Client: The target is a DUF7793 domain-containing protein from Cryomorphaceae: MTEKKLDLGNCTLEALEWDVVELHINPEQILQPDDVRKIFDEIHKKFPKGKTLMVTAGDKATLSPEARELASSEDITHQILADAIVTEHYSHQMSSNFFVRYNQPYRPTKLFKTIEEAKDWLKSYAAE

The starting minibinder is: GLSPAQRRRLARIIELLRAYMENGEYDEEFIEELDAAMEELPDDKVKEFISAMAEGLGISEKELRKQIFKAFKEYYDN

Consultant: Every structure and every effect on binding discussed here is a computational prediction, not a measurement.

Client: What does G1S do? The binder's Gly1 lies in a loop, with no stable target contact.

Consultant: Computed binding is essentially unchanged, so the starting design remains the incumbent, our best so far. Ser1 finds no lasting partner either.

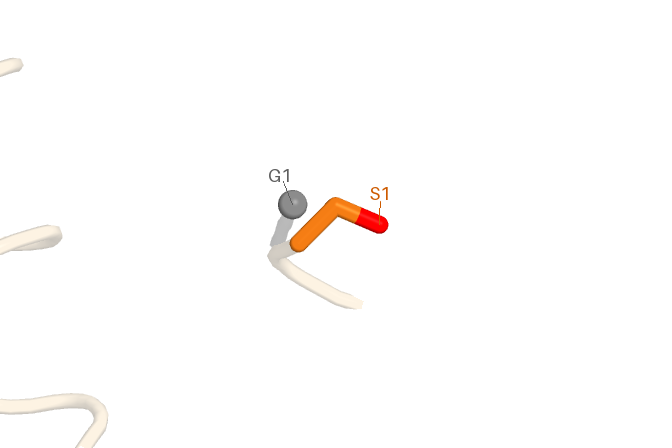
G1S, with no target residue near enough to draw; close-ups show the old side chain in gray, the new in orange and target residues in blue. The close-ups each come from a single predicted structure, whose polar contacts are dashed; the discussion ignores those that don't recur across predictions.

Client: And L41W? The binder's loop residue Leu41 makes a backbone hydrogen bond to the target's Arg101.

Consultant: Computed binding goes down, and no reliable bound structure emerges. Tryptophan offers the same backbone, so its bulk may be disturbing the loop.

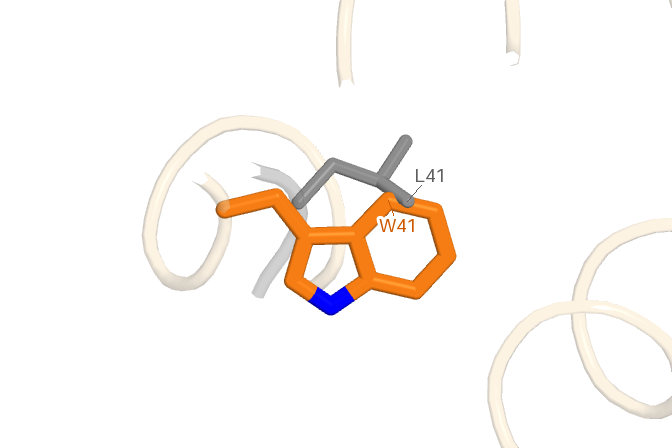
L41W, with no target residue within drawing range.

Client: What about P42A/I50Y? The binder's Pro42 grazes the target's Arg101, while Ile50, in helix 3, rests against the target's Phe98 and Tyr102.

Consultant: This variant takes computed binding sharply down, and its placement is uncertain. Tyrosine might crowd the two target rings, or losing proline might loosen the loop; the pair cannot tell us which.

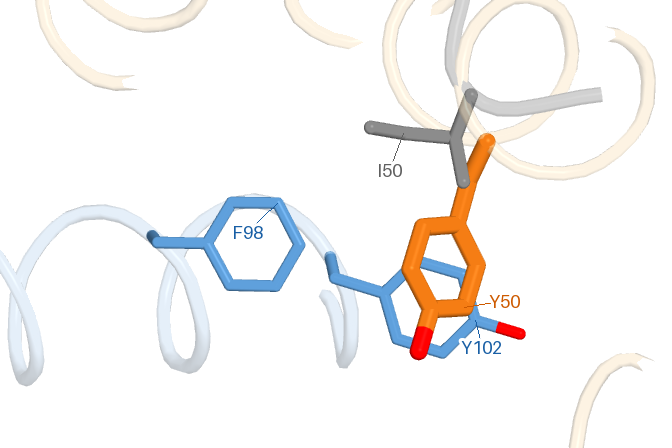
I50Y beside the target's Phe98 and Tyr102.

Client: L41G/F72Y changes Leu41 along with the binder's Phe72, which contacts the target's Met94, Ser95 and Phe98 from helix 4.

Consultant: Computed binding goes far down, with no trustworthy docking. Glycine could make the loop too flexible, and tyrosine could bury a hydroxyl among nonpolar groups. Either may be responsible.

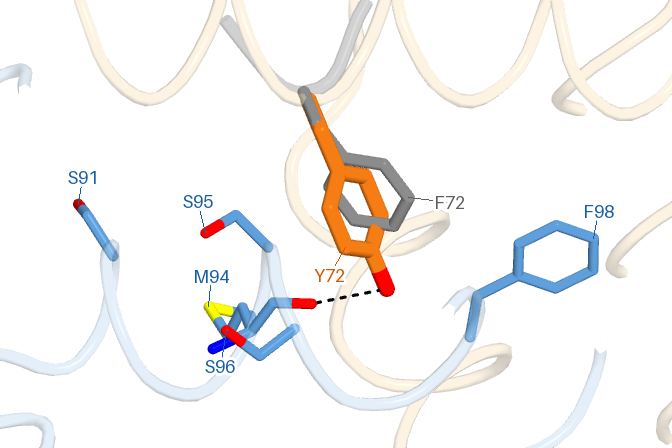
F72Y near the target's Met94, Ser95 and Phe98.

Client: How does V46D fare? Val46, in the binder's helix 3, leans on the target's Arg101.

Consultant: Down goes computed binding, by a lot, and the complex cannot be modelled with confidence. Aspartate looks like a natural partner for arginine, but valine probably supplies a nonpolar surface where a partly buried charge is costly.

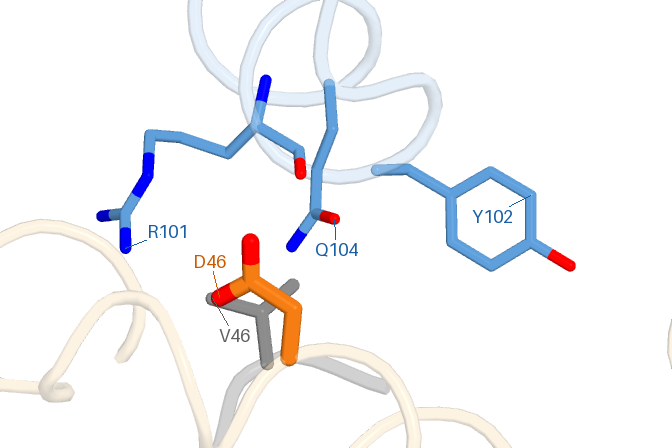
V46D laid onto the earlier design's pose, with the target's Arg101, Tyr102 and Gln104.

Client: Take F69K. Phe69, in the binder's helix 4, covers the target's Thr62, Ser64 and Pro65.

Consultant: Computed binding goes down steeply, leaving no dependable binding mode. A flexible, charged lysine presumably cannot replace a flat ring against the proline and its neighbouring loop.

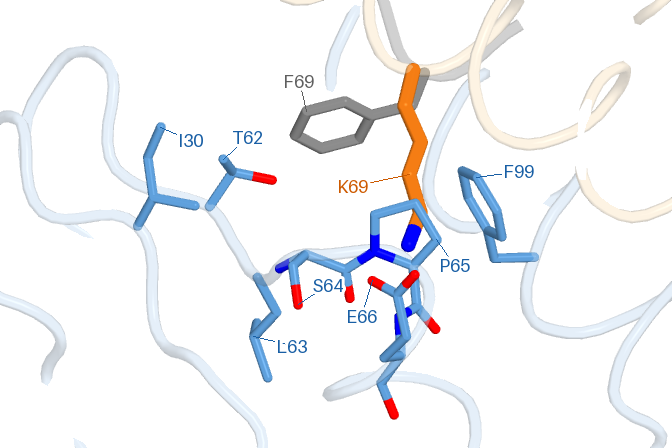
F69K laid onto the earlier design's pose, near the target's Thr62, Ser64 and Pro65.

Client: What happens with I50V, at the binder's contact with the target's Phe98 and Tyr102?

Consultant: Computed binding goes up, and this variant becomes the incumbent. Val50 touches the same two rings, so the contacts alone do not explain the gain. A side chain one carbon smaller may simply fit more comfortably.

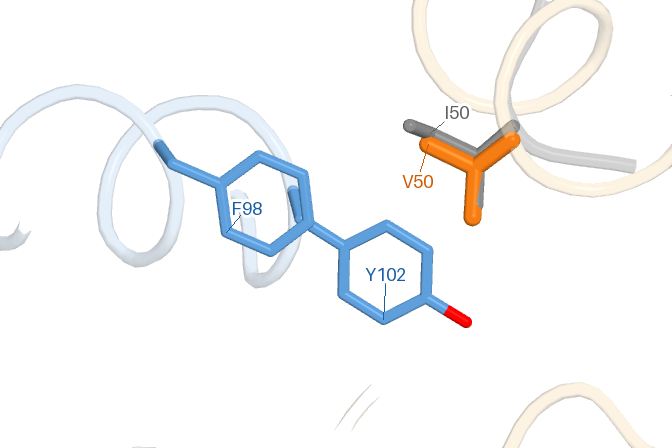
I50V with the target's Phe98 and Tyr102.

Client: And K47F? Lys47, in the binder's helix 3, lies along the target's Tyr102.

Consultant: It sends computed binding a long way down. Yet Phe47 keeps Tyr102 and reaches the target's Gln104, and the binder's Arg65 gains a hydrogen bond to Tyr102. Those additions do not account for the loss; perhaps lysine's charge or flexibility matters.

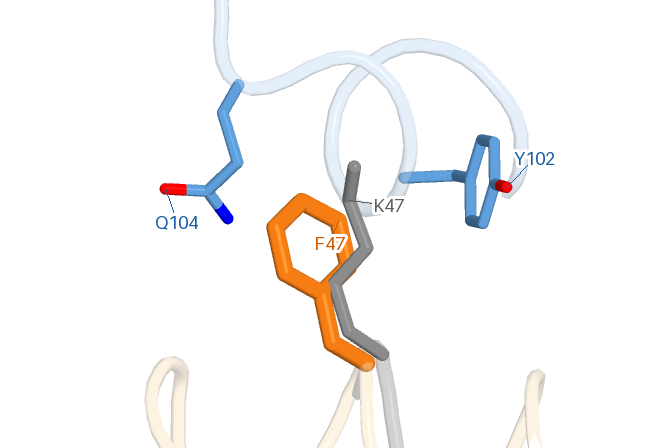
K47F next to the target's Tyr102 and Gln104.

Client: F69I replaces the binder's ring over the target's Thr62, Ser64 and Pro65. What follows?

Consultant: Computed binding goes down heavily. Ile69 keeps Pro65 but trades the other two for the target's Arg68 and Phe99. The binder's Arg65 gains a hydrogen bond to target Tyr102, while its Lys73 leaves target Ile30 and its Tyr76 loses a hydrogen bond to the backbone of target Lys60. With lysine also disfavored, the ring's shape seems to matter more than hydrophobicity alone.

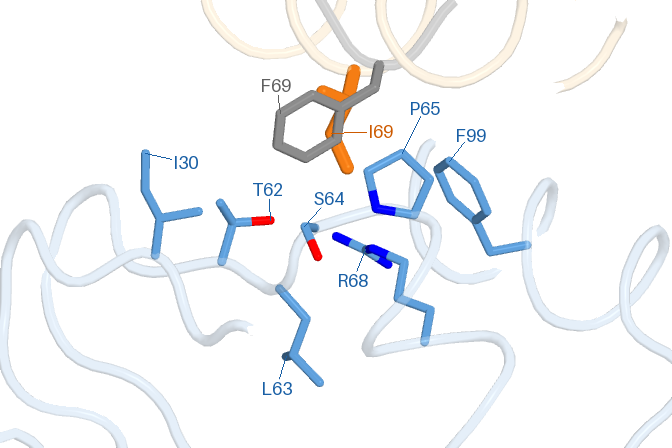
F69I among the target's Thr62, Ser64, Pro65, Arg68 and Phe99.

Client: What of L34A/D77S? The binder's Leu34, in helix 2, meets the target's Phe98, and Asp77, in helix 4, meets the target's Lys60.

Consultant: The pair brings computed binding far down and gives no credible placement. Alanine could leave a gap beside Phe98, and serine removes a negative charge near Lys60, but their effects are not separated.

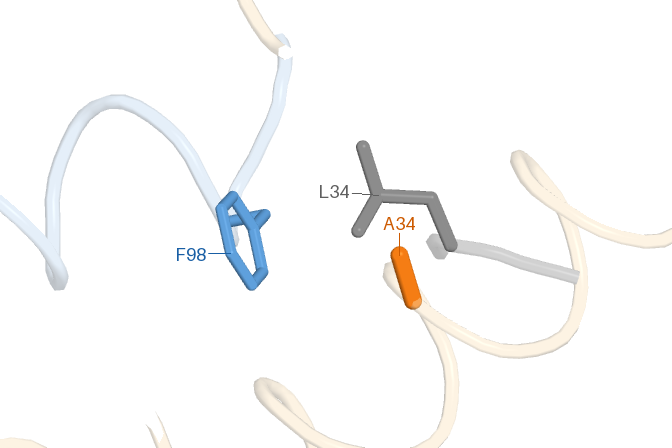
L34A by the target's Phe98.

Client: How about K47I, where the binder's lysine touches the target's Tyr102?

Consultant: Computed binding goes down, though less than with phenylalanine. Ile47 contacts both Tyr102 and Gln104 on the target, so again an extra contact brings no predicted benefit.

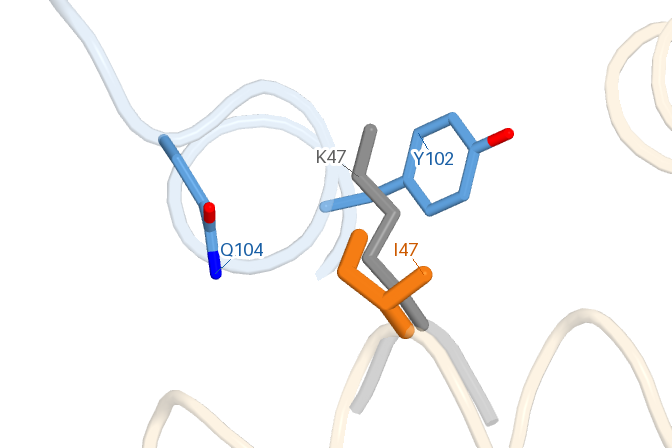
K47I alongside the target's Tyr102 and Gln104.

Client: Consider V50F. The incumbent's Val50 sits against the target's Phe98 and Tyr102.

Consultant: There is a large move down in computed binding. Phe50 retains both partners, and the binder's Phe69 picks up target Phe99. However, the binder loses Glu39's hydrogen bond to target Asn97 and Lys47's contact with Tyr102. Since valine also beats isoleucine, space here is probably tight.

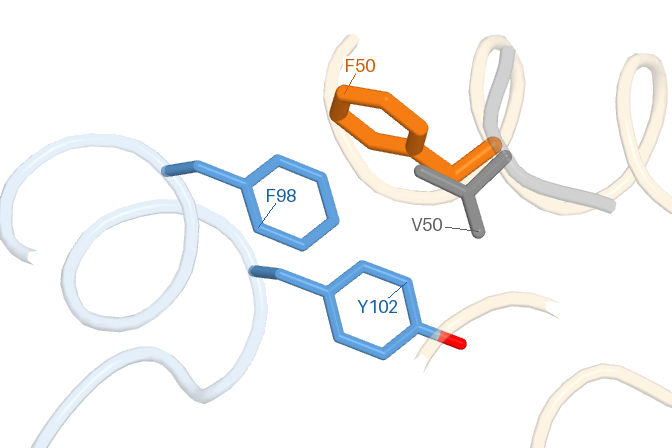
V50F against the target's Phe98 and Tyr102.

Client: What does K47M do to the binder, given that Lys47 runs beside the target's Tyr102?

Consultant: With methionine, computed binding goes down. Met47 still touches Tyr102 and is long and flexible like lysine. All three uncharged replacements fall short, which suggests the charged tip is useful, although no salt bridge appears to explain why.

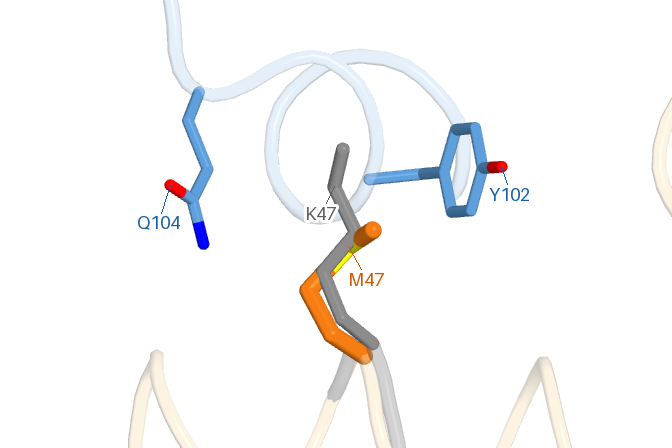
K47M near the target's Tyr102 and Gln104.

Client: And V50F/E61V? Besides Val50, it changes Glu61 in the binder's helix 4, a hydrogen-bond partner of the target's Tyr102.

Consultant: Computed binding goes down drastically, and the bound arrangement is unresolved. Valine cannot make that side-chain hydrogen bond, but V50F is already very costly alone, so this says little about position 61.

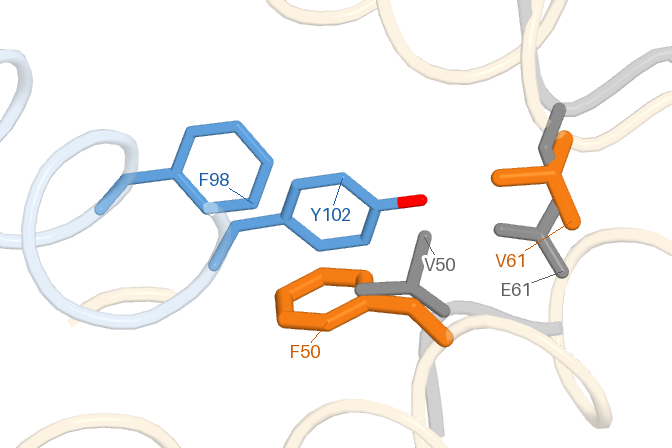
V50F/E61V with the target's Phe98 and Tyr102.

Client: What about P42T/K73E? The binder's Pro42 skims the target's Arg101, and Lys73, in helix 4, contacts the target's Ile30.

Consultant: Computed binding holds about level, and the incumbent stays. Thr42 still only brushes Arg101, Glu73 lightly meets target Thr62, and the binder's Asp77 gains a salt bridge to target Lys60. Either these positions are tolerant or the changes offset each other.

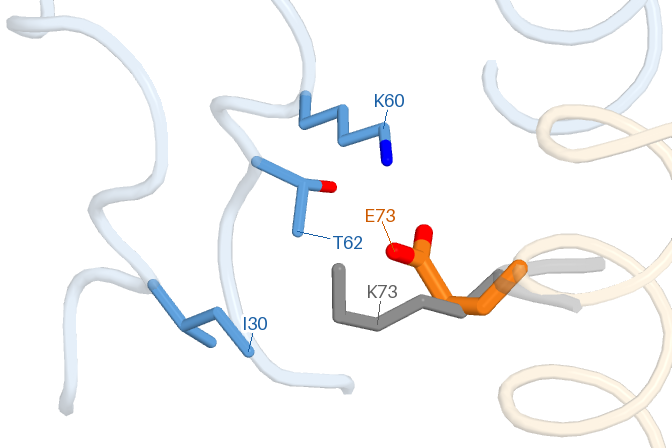
K73E near the target's Ile30, Lys60 and Thr62.

Client: R65V/K66R alters the binder's helix 4. Arg65 forms a salt bridge with the target's Glu69 and touches its Tyr102, while Lys66 only just reaches the target's Glu66.

Consultant: Computed binding goes up, so both substitutions join I50V in the incumbent. Val65 nestles against the target's Pro65, Phe99 and Tyr102, Arg66 forms a salt bridge with target Glu66, and the binder's Phe69 adds target Phe99. Plausibly valine fills a hydrophobic patch while the neighbouring arginine supplies a replacement charge pair, but neither can be credited alone.

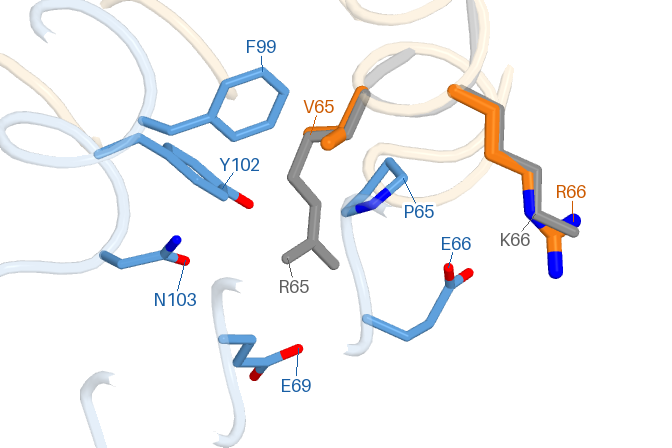
R65V/K66R with the target's Pro65, Glu66, Glu69, Phe99 and Tyr102.

Client: How does M38R/D77F turn out? Met38, in the binder's helix 2, contacts the target's Phe98 and Arg101, with a backbone hydrogen bond to the latter. The binder's Asp77 adjoins target Lys60.

Consultant: Computed binding goes substantially down, and no convincing complex is predicted. Arg38 would put a positive charge beside Arg101, and Phe77 removes a negative one beside Lys60. Either or both could hurt.

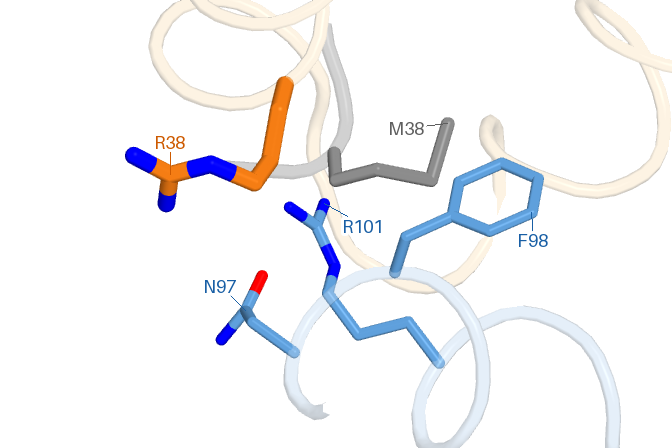
M38R near the target's Asn97, Phe98 and Arg101.

Client: And D27L/F72L? Asp27, in the binder's helix 2, has no persistent target contact, while Phe72 touches the target's Met94, Ser95 and Phe98.

Consultant: This takes computed binding up and gives a new incumbent. Leu27 stays clear of the target, and Leu72 now contacts the target's Ser96 and Phe99. A smaller nonpolar side chain may seat helix 4 better, though an indirect effect of Leu27 on the binder's fold remains possible.

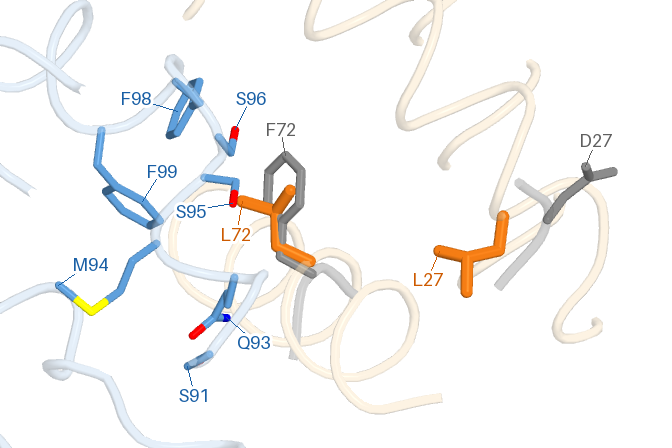
D27L/F72L, with the target's Met94, Ser95, Ser96, Phe98 and Phe99.

Client: Which design is best overall?

Consultant: That one, carrying D27L/I50V/R65V/K66R/F72L. Its computed binding is far above the start, and its interface is confidently predicted. The sequence is: GLSPAQRRRLARIIELLRAYMENGEYLEEFIEELDAAMEELPDDKVKEFVSAMAEGLGISEKELVRQIFKALKEYYDN

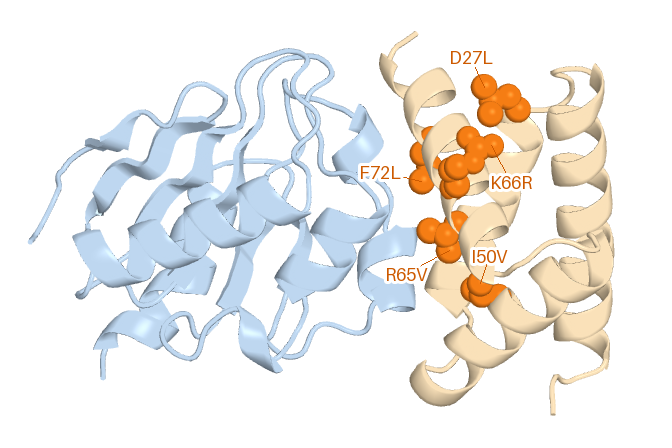
The final complex, with the target pale blue, the binder pale orange and side chains that differ from the start as orange spheres.

Client: So what does this target want from a binder?

Consultant: The predictions favor well-fitted nonpolar side chains around the target's Phe98, Phe99 and Tyr102, supplied by the binder's Leu34, Met38, Val50, Val65, Ile68 and Leu72. The support is most direct for a small residue at 50; Val65 and Leu72 each arrive with a second substitution. They also favor the binder's Phe69 ring over the target's Thr62 to Pro65, and its Lys47 beside target Tyr102.

In the model, the target's Arg101 is held by the binder's nonpolar Val46, a salt bridge from Asp43 and backbone hydrogen bonds from Met38 and Leu41. The binder's Glu61 hydrogen-bonds to target Tyr102, and Arg66 can pair with target Glu66.

On the binder, the predictions argue against bulky rings at 41 and 50, aspartate at 46, hydrophobic replacements at 47, and lysine or isoleucine at 69. Extra contacts alone are a poor guide to computed binding.